# A nanobody against the strands and loops of a fimbrial protein

A protein surface that mixes polar side chains, nonpolar patches and exposed backbone poses a difficult chemical problem: a binder must cover the greasy parts while replacing the hydrogen bonds that the rest makes with water. Here the surface belongs to a fimbrial protein from *Enterobacter hormaechei*, and the binder is a nanobody. All structures and effects are computed, not measured, with each effect drawn from a comparison of predicted interfaces.

Target sequence: MADFDLLLTNCPAGTTKVTAIVSGTPDTQDATAWKNSGTSDNTALRIASRDRSQTVAPGDSLAQNVNISTRSASFLLSARMFTPQGSATAGTFQSVINVDFTWQ

Starting nanobody: QVKLQQSGGGLVQPGGSLRLSCAASESITDVNKMGWYRQAPGNQRELVATINALGYTNYADSVKGRFTISRDNAKNTVYLQMNNLEPGDTAVYYCNLIRWEELPYREDYWGQGTQVTVSS

This is the structural model for those sequences.
């Protein structure tokens, strides 16, 4: 898995919590994974928490505290491509994930 | 603890319709994702439909075009409208609610299950 962050800066003053709502198309064979819209068959995207303890599935709303003094928040995540049933075919990989943020 | 109370199942003939309801004991306005799963005897529980806080929906391929998930935040309730039911839809249907606390903490809640039987 490759680590990646969703980093938010300049959060609105007075906010203490931010929610990241992740939306997209689930894989047809593993609904906790994200569908490949590219040409490679039997490939999908796994998104998880940085420590890999929790899978992040399409439609989930992730939460983080906002650091009030820096007005920032970070979602620490990990991602990998994988083959839900094995025997992936050659081709392209693309997965579109919409992220919407709300502050509290 | 969030409690989920299900209703609306039963016996129906092929081609018929049912509407499942799942009422939450707390406001669902801040709830991250709700959904319906089903489990037939001898099978693993499978996803049927989900809806998130923005109204974005996902459906299993086997139910697309026949089932519709919706939510009513004022009633703290999620619905599954099931049309054109087939014998293969026979299962116990479970309502699910997912609440992410601070990443990586996630809470899952499940309803008690509702039997749906499609038989002539």
């Amino acid at each position: 898995m490759a680590d990646f962050d969703l980093l938010l800066t300049n959060c609105p003053a007075g906010t203490t919590k931010v929610t990241a709502i992740v939306s997209g198309t689930p894989d047809t064979q593993d609904a906790t994974a994200w569908k490949n819209s590219g040409t490679s068959d039997n490939t999908a995207l796994r998104i998880a928490s940085r420590d890999r303890s929790q899978t992040v599935a399409p439609g989930d709303s992730l939460a983080q505290n906002v650091n009030i003094s820096t007005r920032s928040a970070s979602f620490l995540l990990s991602a990998r491509m994988f083959t839900p049933q094995g025997s992936a075919t050659a081709g392209t990989f693309q997965s579109v994930i919409n992220v919407d943020f709300t502050w509290q | 603890q969030v409690k989920l109370q299900q209703s609306g199942g039963g016996l129906v003939q092929p081609g018929g319709s049912l509407r499942l309801s799942c009422a939450a004991s707390e406001s669902i306005t801040d709830v991250n994702k709700m959904g319906w799963y089903r489990q037939a005897p001898g099978n693993q529980r499978e996803l049927v439909a989900t809806i998130n806080a923005l109204g974005y929906t996902n459906y299993a391929d086997s139910v697309k075009g026949r089932f519709t998930i919706s939510r009513d935040n004022a009633k703290n309730t999620v619905y599954l409208q099931m049309n054109n039911l087939e014998p293969g839809d026979t299962a116990v249907y479970y309502c699910n609610l997912i609440r992410w606390e601070e990443l990586p903490y996630r809470e899952d809640y499940w309803g008690q299950g509702t039997q749906v039987t499609v038989s002539s």

Numbering runs sequentially along each chain, without an antibody scheme. Every swap is in the nanobody, and each design is built on and compared with the best so far, the incumbent.

## The CDR3 tip and the CDR2 edge

The first design makes the swap L103I in CDR3. The leucine rests against target S49, L62, Q64 and F75, while its backbone hydrogen-bonds to A63 and Q64. With L103I applied, binding is presumably reduced. No reliable pose emerges; branching next to the backbone may suit this patch poorly.

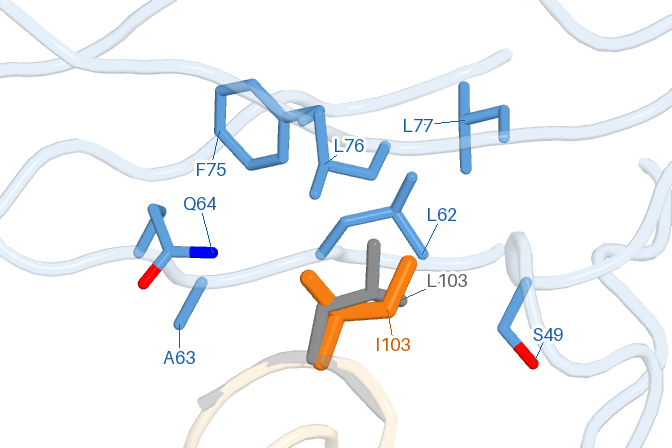
L103I near target S49, L62 and F75, with the old side chain gray, the new one orange and target residues blue. In every panel, a dashed line is a polar contact in that particular model; only those that persist from model to model count as bonds in the text.

L103N replaces the same leucine with an amide of similar size. The variant's predicted affinity is lower than the incumbent's. Its placement is again uncertain, plausibly because asparagine is costly to strip of water and offers little to target L62 and F75.

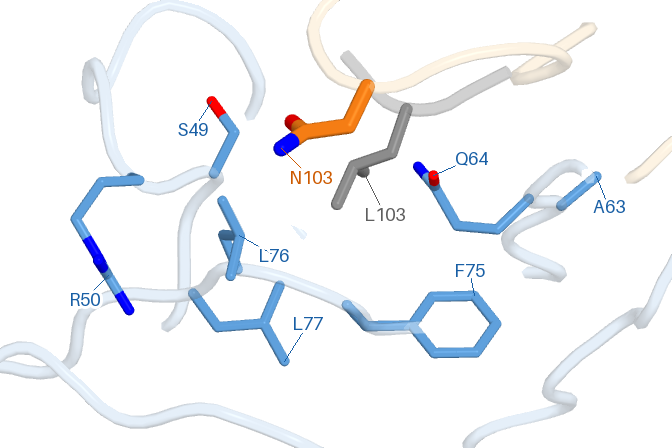
L103N with target S49, Q64 and F75.

In CDR2, N52 hydrogen-bonds to target S23 and lies against G59. With N52W, the binder likely ranks below the incumbent. The complex is poorly defined, and the indole may be too bulky for this close approach.

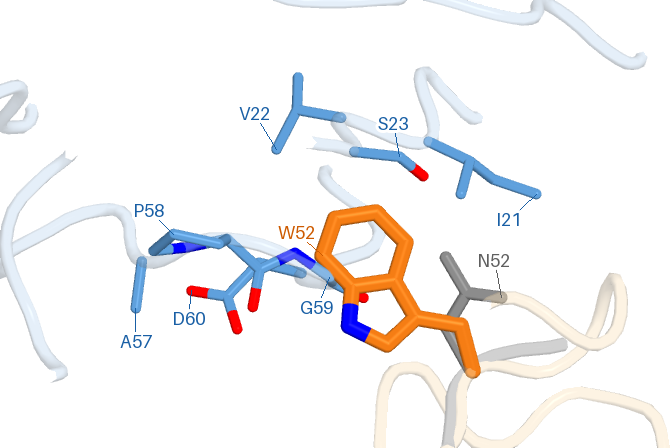
N52W, overlaid on the earlier pose, with target S23, P58 and G59.

N52Q, L54Y and Y56R change that asparagine together with a leucine touching target I21 and D100 and a tyrosine touching S23. Carrying all three, the nanobody is probably a weaker binder. No dependable pose shows which swap is responsible, and the starting sequence remains the incumbent.

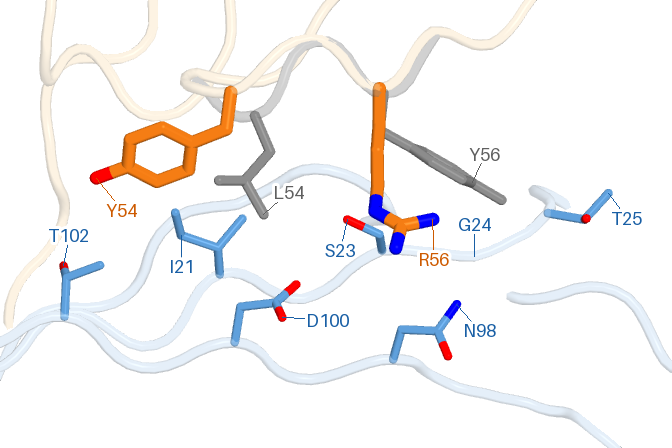
L54Y and Y56R, overlaid on the earlier pose, with target I21, S23 and D100.

## The CDR3 backbone and its neighbours

E101P replaces a CDR3 glutamate that only grazes target A63. When it is applied, contact with the target should strengthen greatly, and this design becomes the incumbent. The backbone of P101 accepts a hydrogen bond from target K17, and binder W100 gains a backbone pairing with A63. Binder E102 loses its packing on Q64 and N65, and P104 its packing on D51. Proline probably holds the loop in a shape suited to the target strand, outweighing those losses.

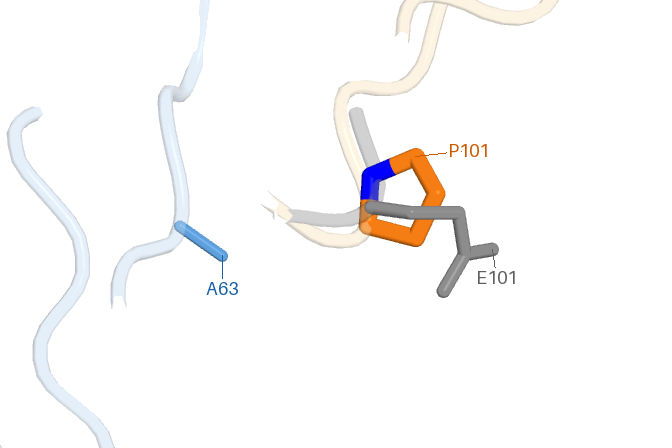
E101P with target A63.

E102Q removes the charge from the next residue, which hydrogen-bonds to target N65. With this swap applied, binding is presumably maintained, and the incumbent stays. Glutamine makes the same bond, suggesting that the charge is dispensable.

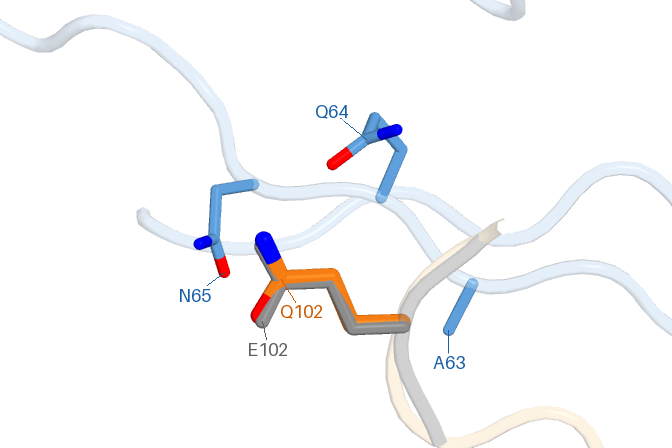
E102Q with target A63, Q64 and N65.

Y56N, N58S and I98K alter CDR2 residues resting on target S23 and P26, respectively, and a CDR3 isoleucine that brushes D60. This variant's predicted affinity is far lower. It finds no convincing pose; the smaller CDR2 side chains may cover too little surface, but their effect cannot be separated from the lysine's.

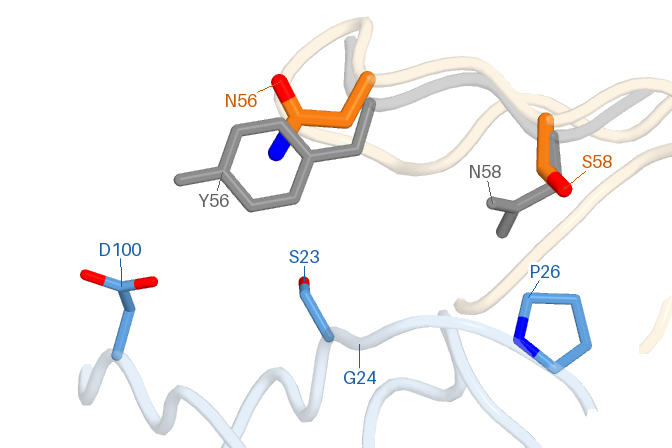
Y56N and N58S, overlaid on the earlier pose, with target S23, G24 and P26.

P104L exchanges a CDR3 proline that makes only glancing contact with target S49 and Q54. With it, the binder likely ranks far below the incumbent. The pose becomes uncertain, and such faint contacts do not explain so large a loss.

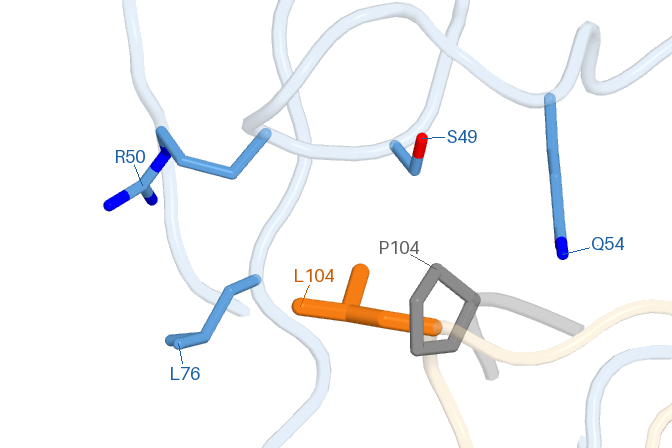
P104L with target S49, R50 and Q54.

P104S puts a small polar residue in place of the same lightly touching proline. Carrying it, the nanobody is probably a much weaker binder, again without a trustworthy pose. Since a larger and a smaller replacement fare alike, the ring's restraint on the backbone is likely what matters.

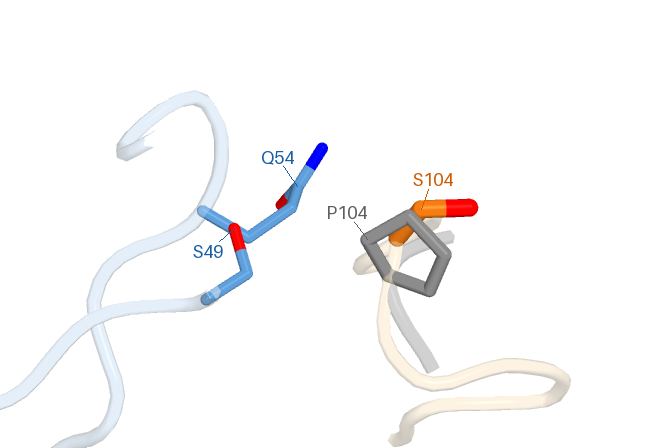
P104S with target S49 and Q54.

W100L, P101D and E102D rewrite a stretch of CDR3. The tryptophan spans target Q54 to V56 and D60 to L62 and hydrogen-bonds to D60 and A63, while the proline bonds to K17 and the glutamate to N65. When these swaps are applied, contact should weaken sharply. No clear pose remains, perhaps because a broad aromatic face and a backbone restraint disappear together.

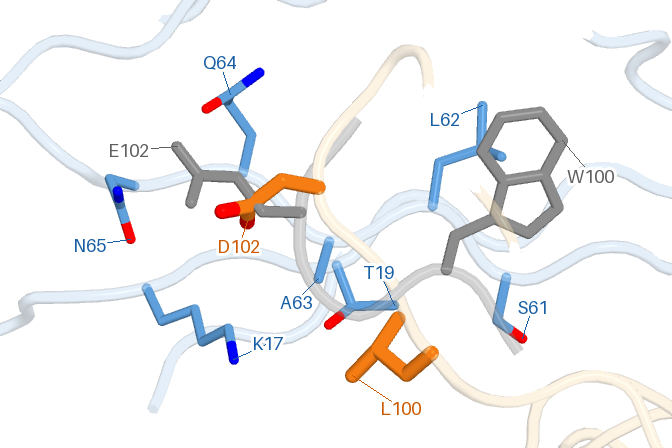
W100L and E102D, overlaid on the earlier pose, with target L62, A63 and N65.

E102Q returns alongside L103F. The glutamate bonds to target N65, and the leucine now sits on F75 and L77, its backbone bonded to A63 and Q64. With both applied, binding is presumably enhanced, and the pair is carried forward. Q102 only skims the target, whereas F103 keeps the backbone bonds and covers S49, L62, F75, L76 and L77. Because E102Q alone is neutral, the gain probably comes from the ring filling this largely nonpolar patch.

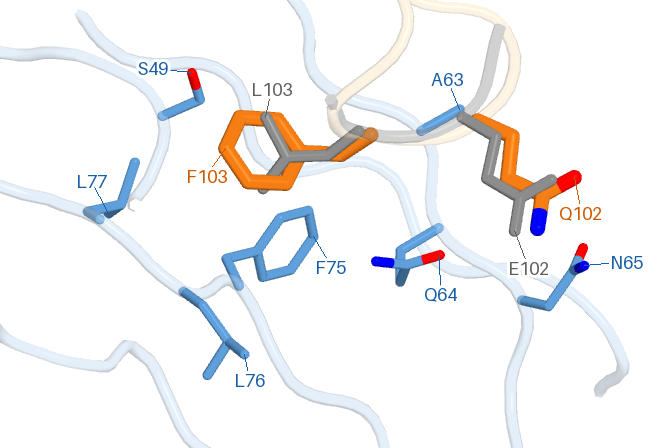
L103F and E102Q with target S49, N65, F75 and L77.

## The flanks around target Q54 to S61

D30L, N52F and L54Q combine CDR1 and CDR2 swaps. The aspartate grazes target S61, the asparagine contacts S23 and G59, and the leucine touches I21 and D100. The variant's predicted affinity is lower than the incumbent's. L30 makes no lasting contact, F52 lies on P58 and G59 without the bond to S23, and the binder's new Q54 retains only I21. Binder Y56 also leaves S23, so a loosened CDR2 is a plausible cause.

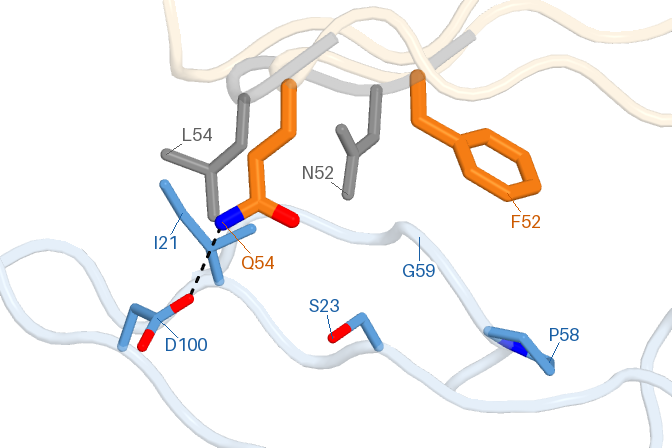
N52F and L54Q with target I21, S23, P58 and G59.

D30I, I98R and R106H replace residues lightly touching target S61 and D60, respectively, and a CDR3 arginine lying against Q54. With these swaps, the binder likely ranks above the incumbent, and it takes over. H106 both packs on and hydrogen-bonds to target Q54, while I30 and R98 remain peripheral. Binder N52 gains bonds to D60 and the P58 backbone, and A53 pairs its backbone with G59; K33 loses P58 and G59, and framework L47 loses A31. This resettling may explain the gain, which belongs to no single swap.

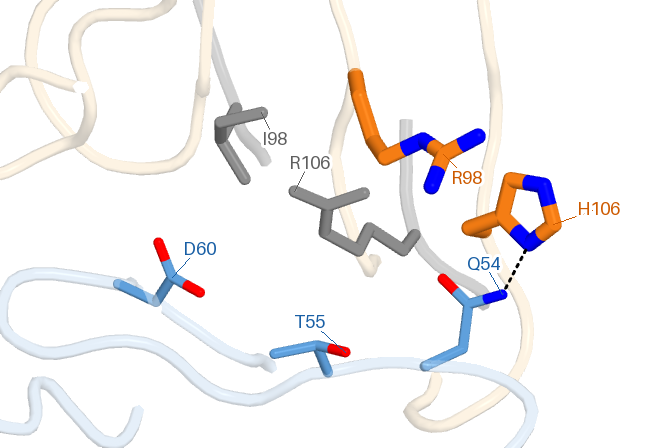
R106H and I98R with target Q54, T55 and D60.

## The nonpolar patch and its polar rim

K33R and F103W alter a CDR1 lysine salt-bridged to target D60 and the ring covering S49, V56, L62, F75 and L77. Carrying both, the nanobody probably binds no differently, so the incumbent stays. R33 keeps the salt bridge and bonds to the T55 backbone; W103 keeps the patch, reaches Q54 and bonds to the L76 backbone. The extra contacts bring no evident benefit, though the two swaps could offset each other.

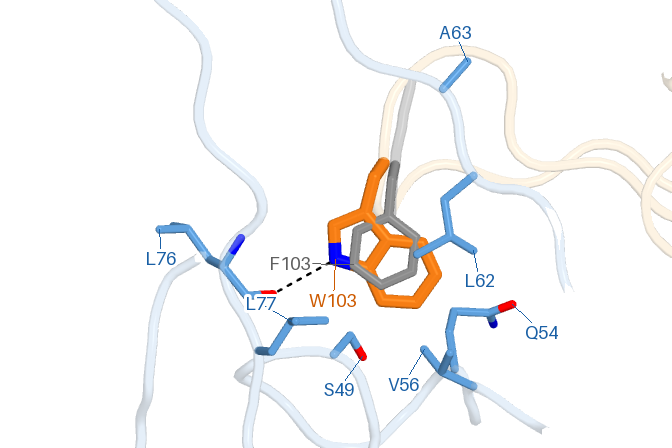
F103W with target S49, V56, L62 and L76.

I30N, P104N and H106R change an isoleucine grazing target S61, the proline now resting on S49, and the histidine bonded to Q54. When they are applied, contact should weaken greatly. N30 stays marginal, N104 bonds to S49 and Q54, and R106 has no steady partner. Binder N32 gains a bond to S61, and F103 trades V56 for Q54 and Q64, but W100 loses L62 and its pairing with A63. As with the other replacements of P104, a disturbed loop shape is a likely contributor.

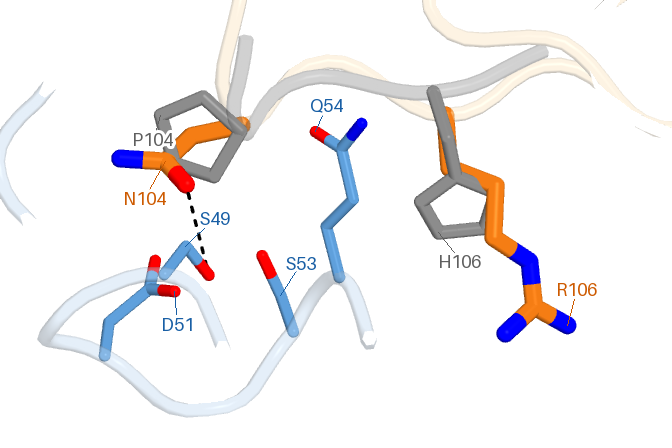
P104N and H106R with target S49, D51 and Q54.

Y56D, W100E and Q102D introduce three acids. The tyrosine bonds to target G24 and covers P26, P58 and G59; the tryptophan engages Q54, L62 and A63; the glutamine bonds to N65. With these applied, binding is presumably much reduced. No credible pose forms, possibly because aromatic packing is lost while negative charge gathers near target D60.

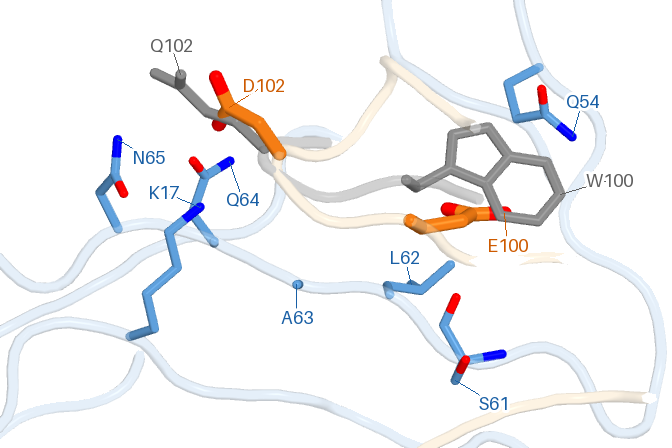
W100E and Q102D, overlaid on the earlier pose, with target Q54, L62, A63 and N65.

## The assembled interface

The best design carries D30I, I98R, E101P, E102Q, L103F and R106H. Its interface is modelled with confidence, and it is predicted to bind far better than the starting nanobody.

Final sequence: QVKLQQSGGGLVQPGGSLRLSCAASESITIVNKMGWYRQAPGNQRELVATINALGYTNYADSVKGRFTISRDNAKNTVYLQMNNLEPGDTAVYYCNLRRWPQFPYHEDYWGQGTQVTVSS

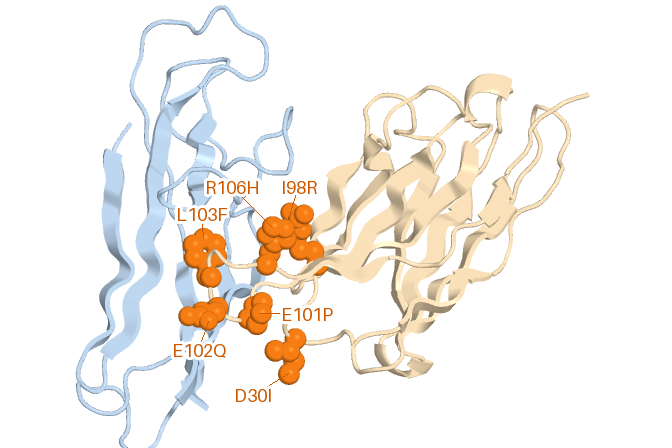
The whole final complex, with the target pale blue, the binder pale orange and side chains that differ from the start as orange spheres.

The predictions favor a firmly shaped CDR3 whose backbone bonds to target A63 and Q64 through binder positions 100 and 103. Proline at 101 gives the clearest gain, and proline at 104 appears necessary despite its modest contact. Position 103 prefers an aromatic ring over target L62, F75 and L77: phenylalanine suffices, and tryptophan seems tolerated. Position 102 accepts glutamate or glutamine beside N65.

Around this core, the models favor a positive residue at 33 for target D60, a compact hydrogen-bonding asparagine at 52, and leucine at 54 against I21. They also keep aromatics at 56 and 100 and histidine at 106 against target Q54, although positions 33, 54, 56, 100 and 106 are only ever changed in combination. The swaps to avoid are isoleucine or asparagine at 103, bulky rings at 52, replacement of either proline, and combinations that trade the aromatic contacts for smaller or charged side chains.